# Varying an antibody Fv against a winged helix-turn-helix regulator

A phenylalanine stood on a helix at the site studied here, among acidic and basic neighbours. It belonged to the target, a winged helix-turn-helix transcriptional regulator from the TACK group of archaea, or possibly one domain of it. All structures and outcomes below came from prediction rather than measurement, and real binding may differ.

Target sequence: MVKLNKTDEKIVNTLKEAKKALTLQELADLTGEPSKKIFRSLRKLFENEIVSTQARKYSLLFEDLKAIKTKLASKGEEPDV

Starting antibody Fv: VH: QVQLVQSGAEVKKPGSSVKVSCKASGGSINHFAVSWVRQAPGQGLEWMGWIVPGFGTTNYAQKFQGRVIITADESSNTAYMELNSLKSEDTAVYYCAKGRPKLIDPFKVRLGTPLSIWGQGTMVTVSS VL: DIVLTQTPLSLPVSLGDQASISCRSSQSLLDSDGNNLLHWYLQKPGQSPKLLIYKGSKRVSGVPDRFSGSGSGTDFTLKISRVEAEDLGVYFCSQSLEGSPVTFGAGTKLELK

Backbone model:
């Protein structure tokens, strides 16, 4: 089962509070995390279908962290294709 | 379950164009890499290009560069492949197929997985 | 482009036979994570291709365990331990190595003698 780390949760909460799509740099600025760490987290969230991206901005596909954790619990039973 | 349903068969004259649609259900195309692959009668599979609608990026096989246009419409959850300046050797079944995009760096995406789900295919016949 | 060479191109069998299909790549298909980005598809007559084996050896859910994939780097093999009627069709290997166009082998037709 994929688990969210602290950086993942910071990004999710930041996107929820912003109520709009944010760039990698905006997320780094708002979270106070290095951009390299933000990218690793965004890649994980994108590949697990938690965020979407358009025009280099990222947005949530779910209402909140609880909904995301529920999806990740069910997704851990699927193949990686 | 993700499914891909393509538009119906087409008969075209040389020099014309064809546009094949690929409608997804069971998931948003914004999370897909949608590839187009064709198969001439009795022949093997030939990859034409892909689109990642969520990134707004396309990649075309060199053979088709300048003749193929791959697009997507997010509101209808549909990808399209348009092939221009048709020749008889373009007679083939055209497939759309789903892979997952892989984020390589903050500005680049590639097809990162196998083509796990395929549409039913669209026969395009080009005859003079 | 990465060339995939399949052998044999035609494989006549009787039901119950073991079948073995080779796919050789013009360059290594190992990615930076150590995955072999080589996949196997079956195309039954009149149907679209269907993914059977991915990343060299991983079976898609629902694919019978009589199908097995092996190999690494440049040399890969698909084996069917006991061929059944539903296994007949054309088998393609394909690679999805990052930074290169997707390519396919020419196919191996598994058919009854």
């Amino acid at each position: 089962m994929v688990k969210l780390n602290k950086t993942d949760e910071k990004i999710v909460n930041t996107l929820k509070e912003a109520k709009k799509a944010l760039t990698l740099q905006e997320l780094a600025d708002l979270t106070g995390e290095p951009s390299k760490k933000i990218f690793r987290s965004l890649r994980k969230l994108f590949e697990n279908e938690i965020v979407s991206t358009q025009a280099r901005k990222y947005s949530l596909l779910f209402e909140d962290l609880k909904a995301i954790k529920t999806k990740l619990a069910s997704k851990g039973e699927e193949p990686d294709v | 379950q993700v499914q891909l349903v393509q538009s119906g068969a087409e008969v075209k004259k040389p020099g014309s164009s064809v546009k094949v649609s690929c409608k997804a259900s069971g998931g948003s195309i914004n999370h897909f890499a949608v590839s187009w692959v064709r198969q001439a009668p009795g022949q093997g599979l030939e990859w034409m290009g892909w689109i990642v609608p969520g990134f707004g990026t396309t990649n075309y096989a060199q053979k088709f560069q300048g003749r193929v246009i791959i697009t997507a419409d997010e509101s209808s959850n549909t990808a399209y492949m348009e092939l221009n300046s048709l020749k008889s050797e373009d007679t083939a079944v055209y497939y759309c197929a789903k892979g997952r995009p892989k984020l390589i760096d903050p500005f680049k995406v590639r097809l990162g997985t196998p083509l796990s789900i395929w549409g039913q295919g669209t026969m395009v016949t080009v005859s003079s | 482009d990465i060339v995939l060479t399949q052998t044999p191109l035609s494989l006549p069998v009787s039901l119950g036979d073991q079948a073995s299909i080779s796919c050789r790549s013009s360059q290594s298909l190992l990615d930076s994570d150590g995955n072999n980005l080589l996949h196997w598809y079956l195309q039954k007559p009149g149907q679209s291709p269907k993914l059977l084996i991915y990343k060299g050896s991983k079976r898609v859910s629902g694919v019978p365990d009589r199908f097995s994939g092996s190999g690494s780097g440049t040399d890969f093999t698909l084996k069917i331990s006991r061929v059944e009627a539903e296994d007949l069709g054309v088998y393609f290997c394909s690679q999805s190595l990052e930074g290169s166009p997707v390519t396919f082998g020419a196919g191996t037709k598994l058919e009854l003698k």

Residues were numbered sequentially along each chain, not by an antibody scheme. In the starting model, the heavy-chain loops met the target's helical face around that phenylalanine, F46, and the adjoining strand, while the light chain met the tail at D80 and V81. A script made each variant from the best design so far.

## 1. Heavy-chain H31D

H31D, in CDR-H1, was predicted to reduce affinity relative to the starting design. The histidine had rested against target E49 and L61, and with aspartate the complex could not be modelled reliably. A negative charge beside E49 may have been repelled.

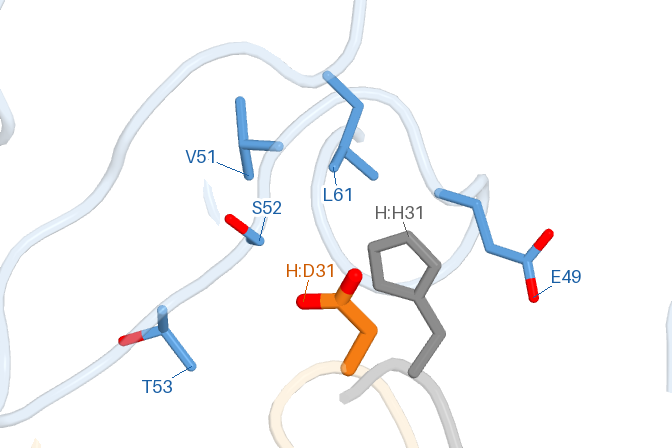
Heavy-chain H31D with target E49, V51, S52, T53 and L61, coloured as in all close-ups: old side chain gray, new one orange, target residues blue. In every panel, a dashed line is a polar contact in that particular model; the text follows the consensus of the predictions, so the two can differ.

## 2. Heavy-chain G54L, L103V and D105E

This variant was predicted to perform worse than the starting design. G54 in CDR-H2 had made a backbone-to-backbone hydrogen bond with target Q54. In CDR-H3, L103 had lain against target F39, R43 and F46, and D105 had grazed F39. No dependable binding position emerged afterwards, and the loss could not be assigned to any one change.

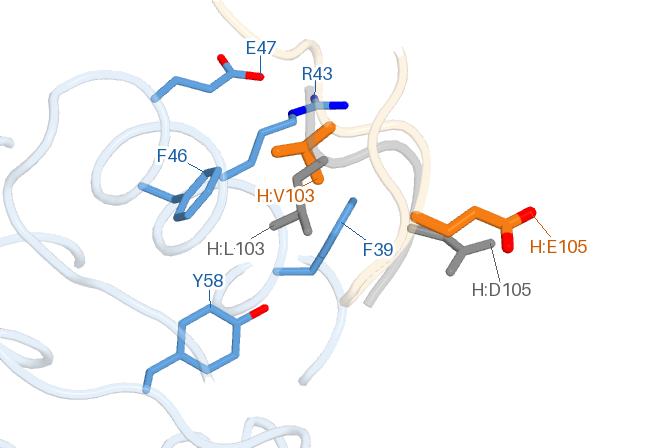
Heavy-chain L103V and D105E with target F39, R43, F46, E47 and Y58.

## 3. Heavy-chain F55L

F55L, in CDR-H2, left the antibody a poorer predicted binder. The phenylalanine had leaned on target F46 and T53, whereas the leucine variant's placement was uncertain. Since leucine is also hydrophobic, the result suggested that the ring's size or flat shape mattered.

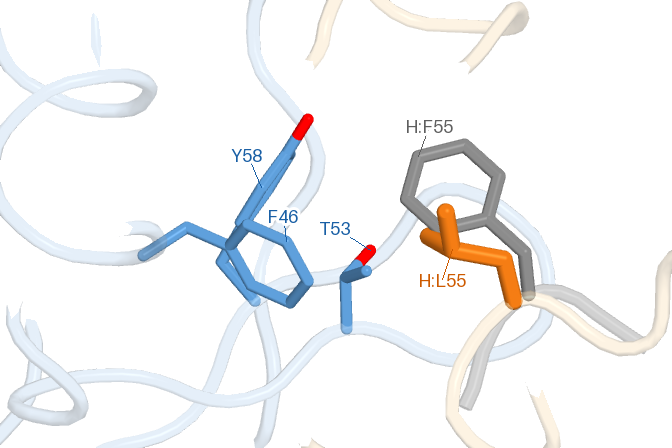
Heavy-chain F55L with target F46, T53 and Y58.

## 4. Heavy-chain P101S, F107V and T113Y

Introduced together, these CDR-H3 changes produced a predicted loss in binding. P101 had touched target F46, F107 had lain against target R56, and T113 had just reached target D80. The new complex was too uncertain to read. Loosening the loop, removing a ring from beside an arginine or adding bulk near the tail could each have contributed.

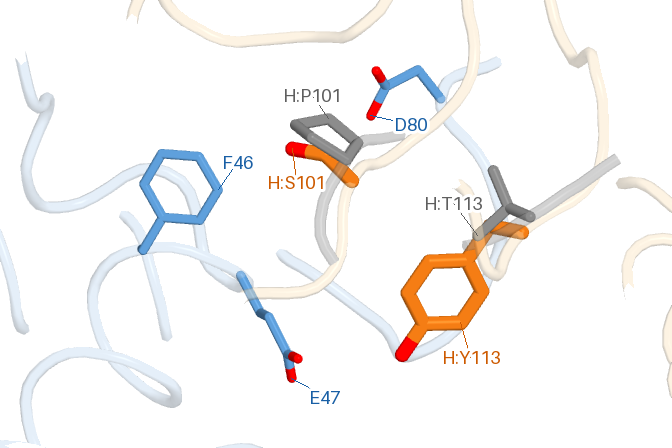
Heavy-chain P101S and T113Y with target F46, E47 and D80.

## 5. Heavy-chain F55S and L103I, light-chain Y54F

Modelled binding worsened with this combination. Heavy-chain F55 and L103 had both contacted target F46, and light-chain Y54, a framework residue, had covered target D80 and V81. The variant found no convincing fit. Altering both of those partners of F46 was a plausible cause, though the lost tyrosine hydroxyl could not be excluded.

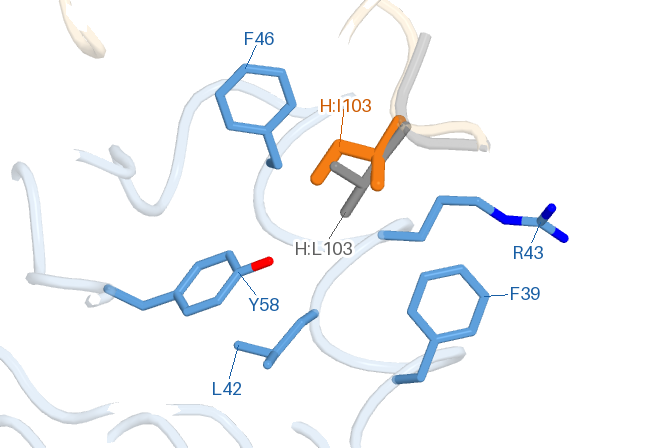
Heavy-chain L103I with target F39, L42, R43, F46 and Y58.

## 6. Heavy-chain H31N

H31N yielded a binder predicted to grip the target far more firmly than the starting design. Where histidine had only rested against target E49 and L61, asparagine hydrogen-bonded to the backbone of target F46 and V51 and to S52, while nestling against F46, E49 and S52. Elsewhere, heavy-chain framework residue E74 gained a hydrogen bond to target Q54, and light-chain K58 lost its salt bridge to target D80.

A small, neutral amide can both donate and accept hydrogen bonds, which probably suited this spot between helix and strand. The similarly sized aspartate of variant 1 had no side-chain donor and carried a charge. H31N was carried forward in the new best design so far.

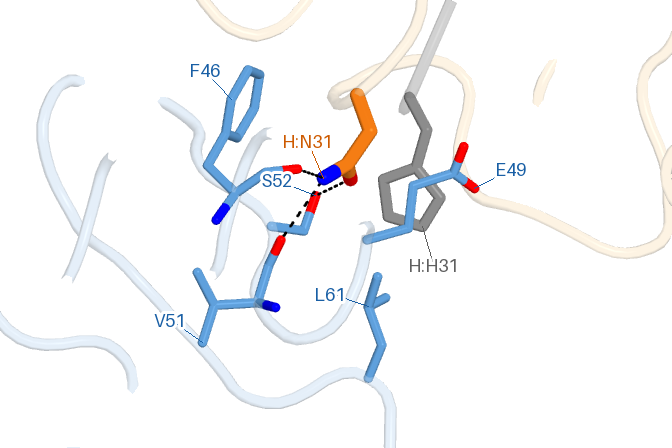
Heavy-chain H31N with target F46, E49, V51, S52 and L61.

## 7. Light-chain Y54E

Y54E was predicted to lower affinity relative to the best design so far. The glutamate hydrogen-bonded to the backbone of target D80 but gave up the tyrosine's contact with D80 and V81, and heavy-chain P114 also lost touch with V81. The new bond apparently did not repay the lost surface and the added negative charge near an acidic tail.

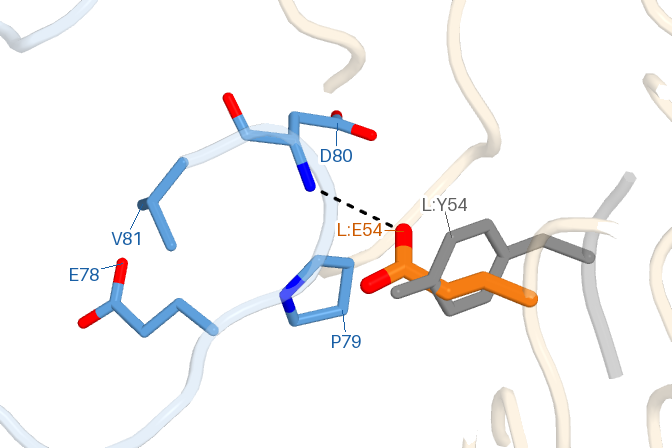
Light-chain Y54E with target E78, P79, D80 and V81.

## 8. Heavy-chain N31H, K102R and P106E

In the prediction, this form performed far worse than the best design so far. Histidine 31 returned to target E49 and L61, without the asparagine's hydrogen bonds. In CDR-H3, K102 had grazed target E47, whereas arginine sat near the like charge of target R43. E106 kept the proline's contact with target L24 but not F39, and light-chain Y54 slipped off target D80. Given variant 6, reversing H31N could explain much of the drop, though the other changes may have added to it.

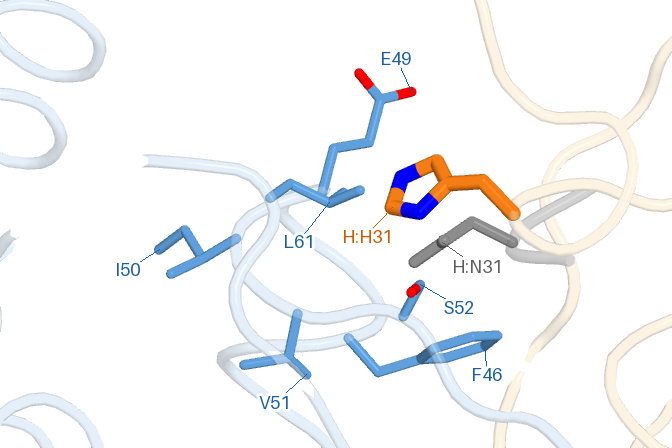
Heavy-chain N31H with target F46, E49, I50, V51, S52 and L61.

## 9. Heavy-chain T57S

T57S, in CDR-H2, was predicted to leave binding about unchanged. Neither threonine nor serine made lasting contact with the target, so the missing methyl group probably mattered little. Heavy-chain E74 lost its hydrogen bond to target Q54 and light-chain Y54 its contact with target D80, without evident cost. The H31N design remained the best so far.

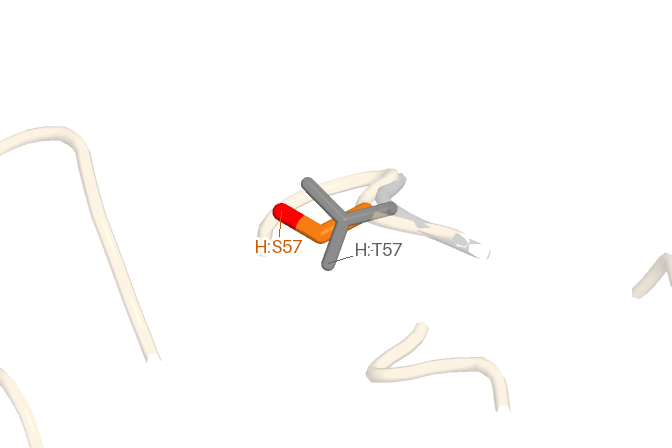
Heavy-chain T57S, with no target residue near enough to be drawn.

## 10. Heavy-chain G54Y

Introduced into the best design so far, G54Y produced a large predicted loss in binding. The glycine had lightly brushed target T53, Q54 and A55, and with tyrosine no trustworthy complex formed. The loop may have needed glycine's small size or backbone freedom, a reading also consistent with the leucine in variant 2.

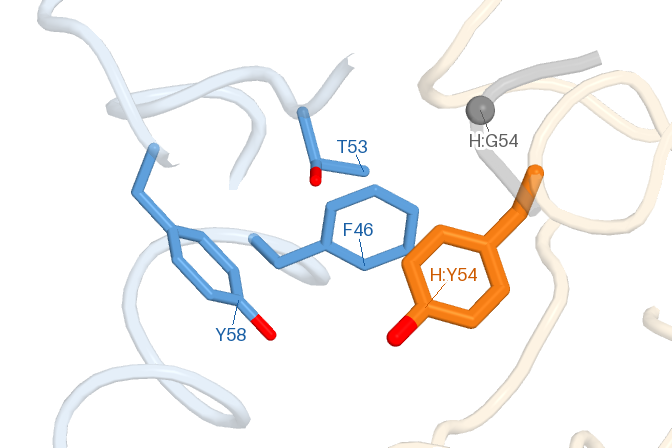
Heavy-chain G54Y with target F46, T53 and Y58.

## 11. Heavy-chain L103Y

Predicted binding worsened sharply with L103Y. Tyrosine kept the leucine's contacts with target F39, R43 and F46 and its backbone hydrogen bond to target E47. It also pressed against E47 and target Y58 and hydrogen-bonded to Y58. These contacts did not explain the result. The larger ring may have strained the fit, but the clearer lesson was that extra contacts need not make a better design.

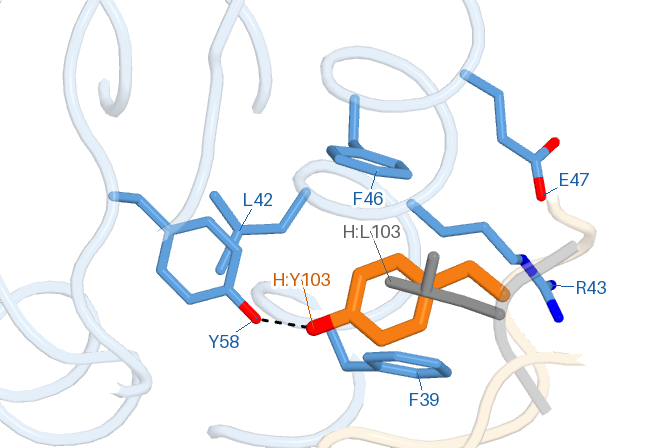
Heavy-chain L103Y with target F39, L42, R43, F46, E47 and Y58.

## 12. Heavy-chain R100Y, P106F and P114F

These CDR-H3 changes gave a binder expected to hold the target far less firmly. R100 had hydrogen-bonded to the backbone of target E47, P79 and D80, linking helix and tail. P106 had contacted target L24 and F39, and P114 target V81. The variant could not be placed with confidence. Losing arginine's donors and replacing rigid prolines with bulky rings were both possible causes.

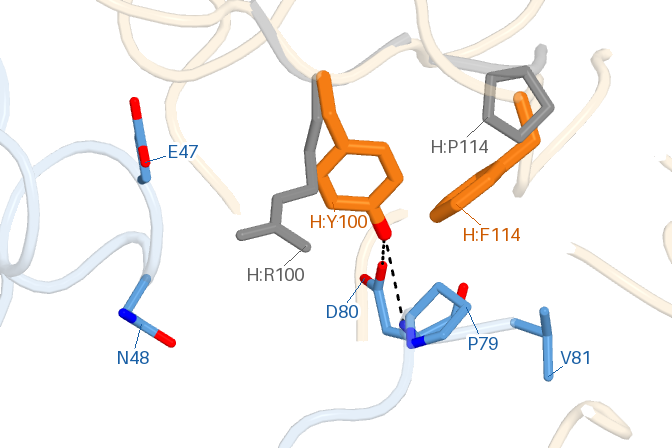
Heavy-chain R100Y and P114F with target E47, N48, P79, D80 and V81.

## 13. Heavy-chain F55S

On its own, F55S was predicted to be strongly affinity-reducing. Serine still touched target T53 but no longer reached F46, and the binder shifted. Heavy-chain N31 lost its hydrogen bond and contact with target S52, and heavy-chain E74 its bond to target Q54. New links from heavy-chain N31, K98 and R100 to target L61, E78 and N48, respectively, did not compensate. Together with F55L, this suggested that the ring against F46 helped position the neighbouring loops.

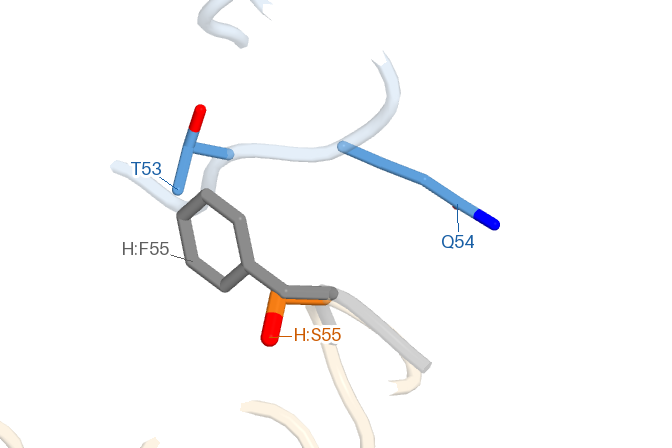
Heavy-chain F55S with target T53 and Q54, the old binder laid onto the new pose.

## 14. Heavy-chain F32Y and T57S, light-chain V102I

This form was predicted to perform better than the best design so far. In CDR-H1, F32 had scarcely reached target E49, whereas tyrosine lay against it and hydrogen-bonded to it. Heavy-chain position 57 and light-chain position 102, in CDR-L3, had no persistent target contact before or after.

Elsewhere, heavy-chain R100 gained contact with target P79 and a hydrogen bond to the V81 backbone, and heavy-chain T113 settled against target D80. Heavy-chain K98 lost a salt bridge to target E49, and heavy-chain P114 its contact with V81. A hydroxyl suits a carboxylate, and T57S alone had been neutral, so F32Y was the likeliest contributor, although no variant isolated it. All three changes were carried forward.

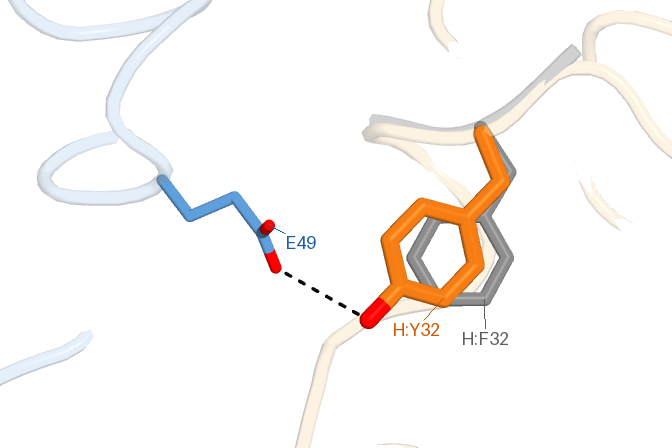
Heavy-chain F32Y with target E49.

## 15. Heavy-chain N30S, Y32F and L103A

Against the new best design so far, these changes made a much poorer predicted binder. N30 in CDR-H1 had skimmed target F46, S52, T53 and Q54, and Y32 had bonded to target E49. L103 had lain against target F39 and R43, with a backbone bond to E47. No reliable complex resulted. The missing hydroxyl and hydrophobic bulk were plausible causes, but their effects could not be separated from that of N30S.

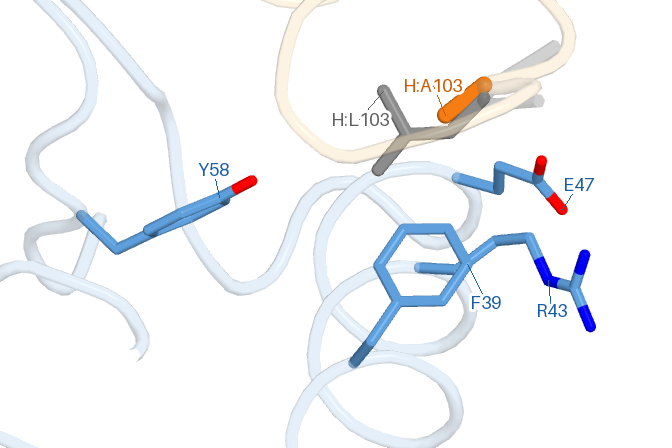
Heavy-chain L103A with target F39, R43, E47 and Y58.

## 16. Heavy-chain N31F

Introduced alone, N31F produced a large loss in modelled binding. The ring touched target F46, E49, V51, S52 and L61 but made none of the asparagine's hydrogen bonds. Heavy-chain Y32 also lost its hold on target E49, and heavy-chain E74 its close contact with target Q54. As histidine and aspartate had suggested, the position seemed to favor a compact, neutral hydrogen-bonding group.

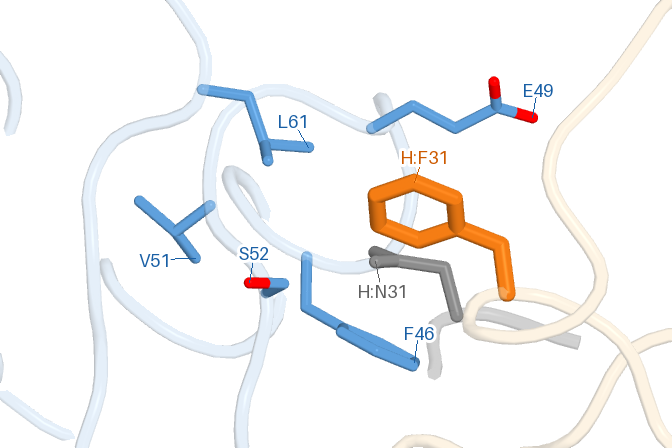
Heavy-chain N31F with target F46, E49, V51, S52 and L61.

## 17. Heavy-chain N31H, Y32F and L103A

Expected binding fell steeply with this combination, and the antibody's position on the target became uncertain. The changes removed the amide that had bonded to target F46, V51 and S52, the hydroxyl that had bonded to target E49, and the leucine beside target F39 and R43. Of these, only the histidine-asparagine exchange had been tested alone, and it had favored asparagine.

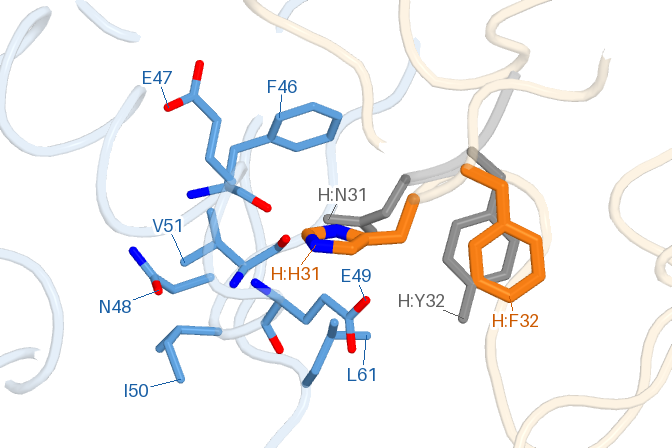
Heavy-chain N31H and Y32F with target F46, E47, N48, E49, I50, V51 and L61.

## The best design overall

Variant 14 was the overall best, carrying heavy-chain H31N, F32Y and T57S and light-chain V102I. It was predicted to bind far better than the starting design, with moderate confidence in the modelled interface.

Final sequence: VH: QVQLVQSGAEVKKPGSSVKVSCKASGGSINNYAVSWVRQAPGQGLEWMGWIVPGFGSTNYAQKFQGRVIITADESSNTAYMELNSLKSEDTAVYYCAKGRPKLIDPFKVRLGTPLSIWGQGTMVTVSS VL: DIVLTQTPLSLPVSLGDQASISCRSSQSLLDSDGNNLLHWYLQKPGQSPKLLIYKGSKRVSGVPDRFSGSGSGTDFTLKISRVEAEDLGVYFCSQSLEGSPITFGAGTKLELK

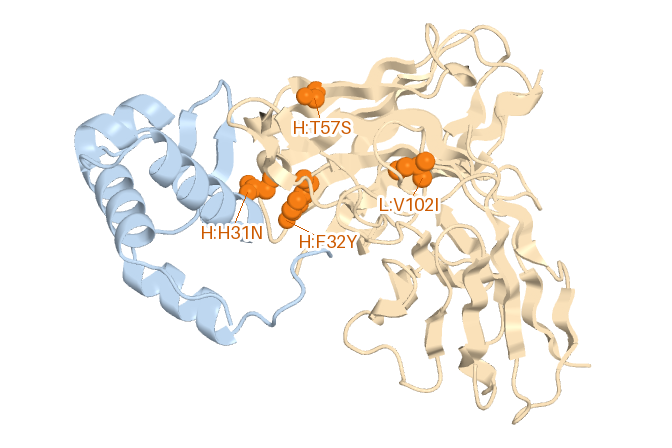
The whole final complex, with the target pale blue, the binder pale orange and side chains differing from the start shown as orange spheres.

## What the predictions favored for this target

The predictions most clearly favored asparagine at heavy-chain 31, bonding to target S52 and the backbone of F46 and V51, and phenylalanine at heavy-chain 55 against target F46 and T53. They preferred glycine at heavy-chain 54 and leucine at heavy-chain 103, beside target F39 and R43. Tyrosine at heavy-chain 32, facing target E49, was supported less directly.

At the target's acidic tail, the best model kept light-chain Y54 against D80 and V81, heavy-chain R100 donating hydrogen bonds to the backbone, and heavy-chain K102 and light-chain K55 in salt bridges with D80. Heavy-chain P101, P106 and F107 contacted target F46, L24 and F39, and R56, respectively, but were never varied alone.

The predictions disfavored acids at heavy-chain 31 and light-chain 54, rings at heavy-chain 31, 54 and 103, and smaller side chains at heavy-chain 55. Well-placed hydrogen bonds and a matching shape appeared to count for more than added contact.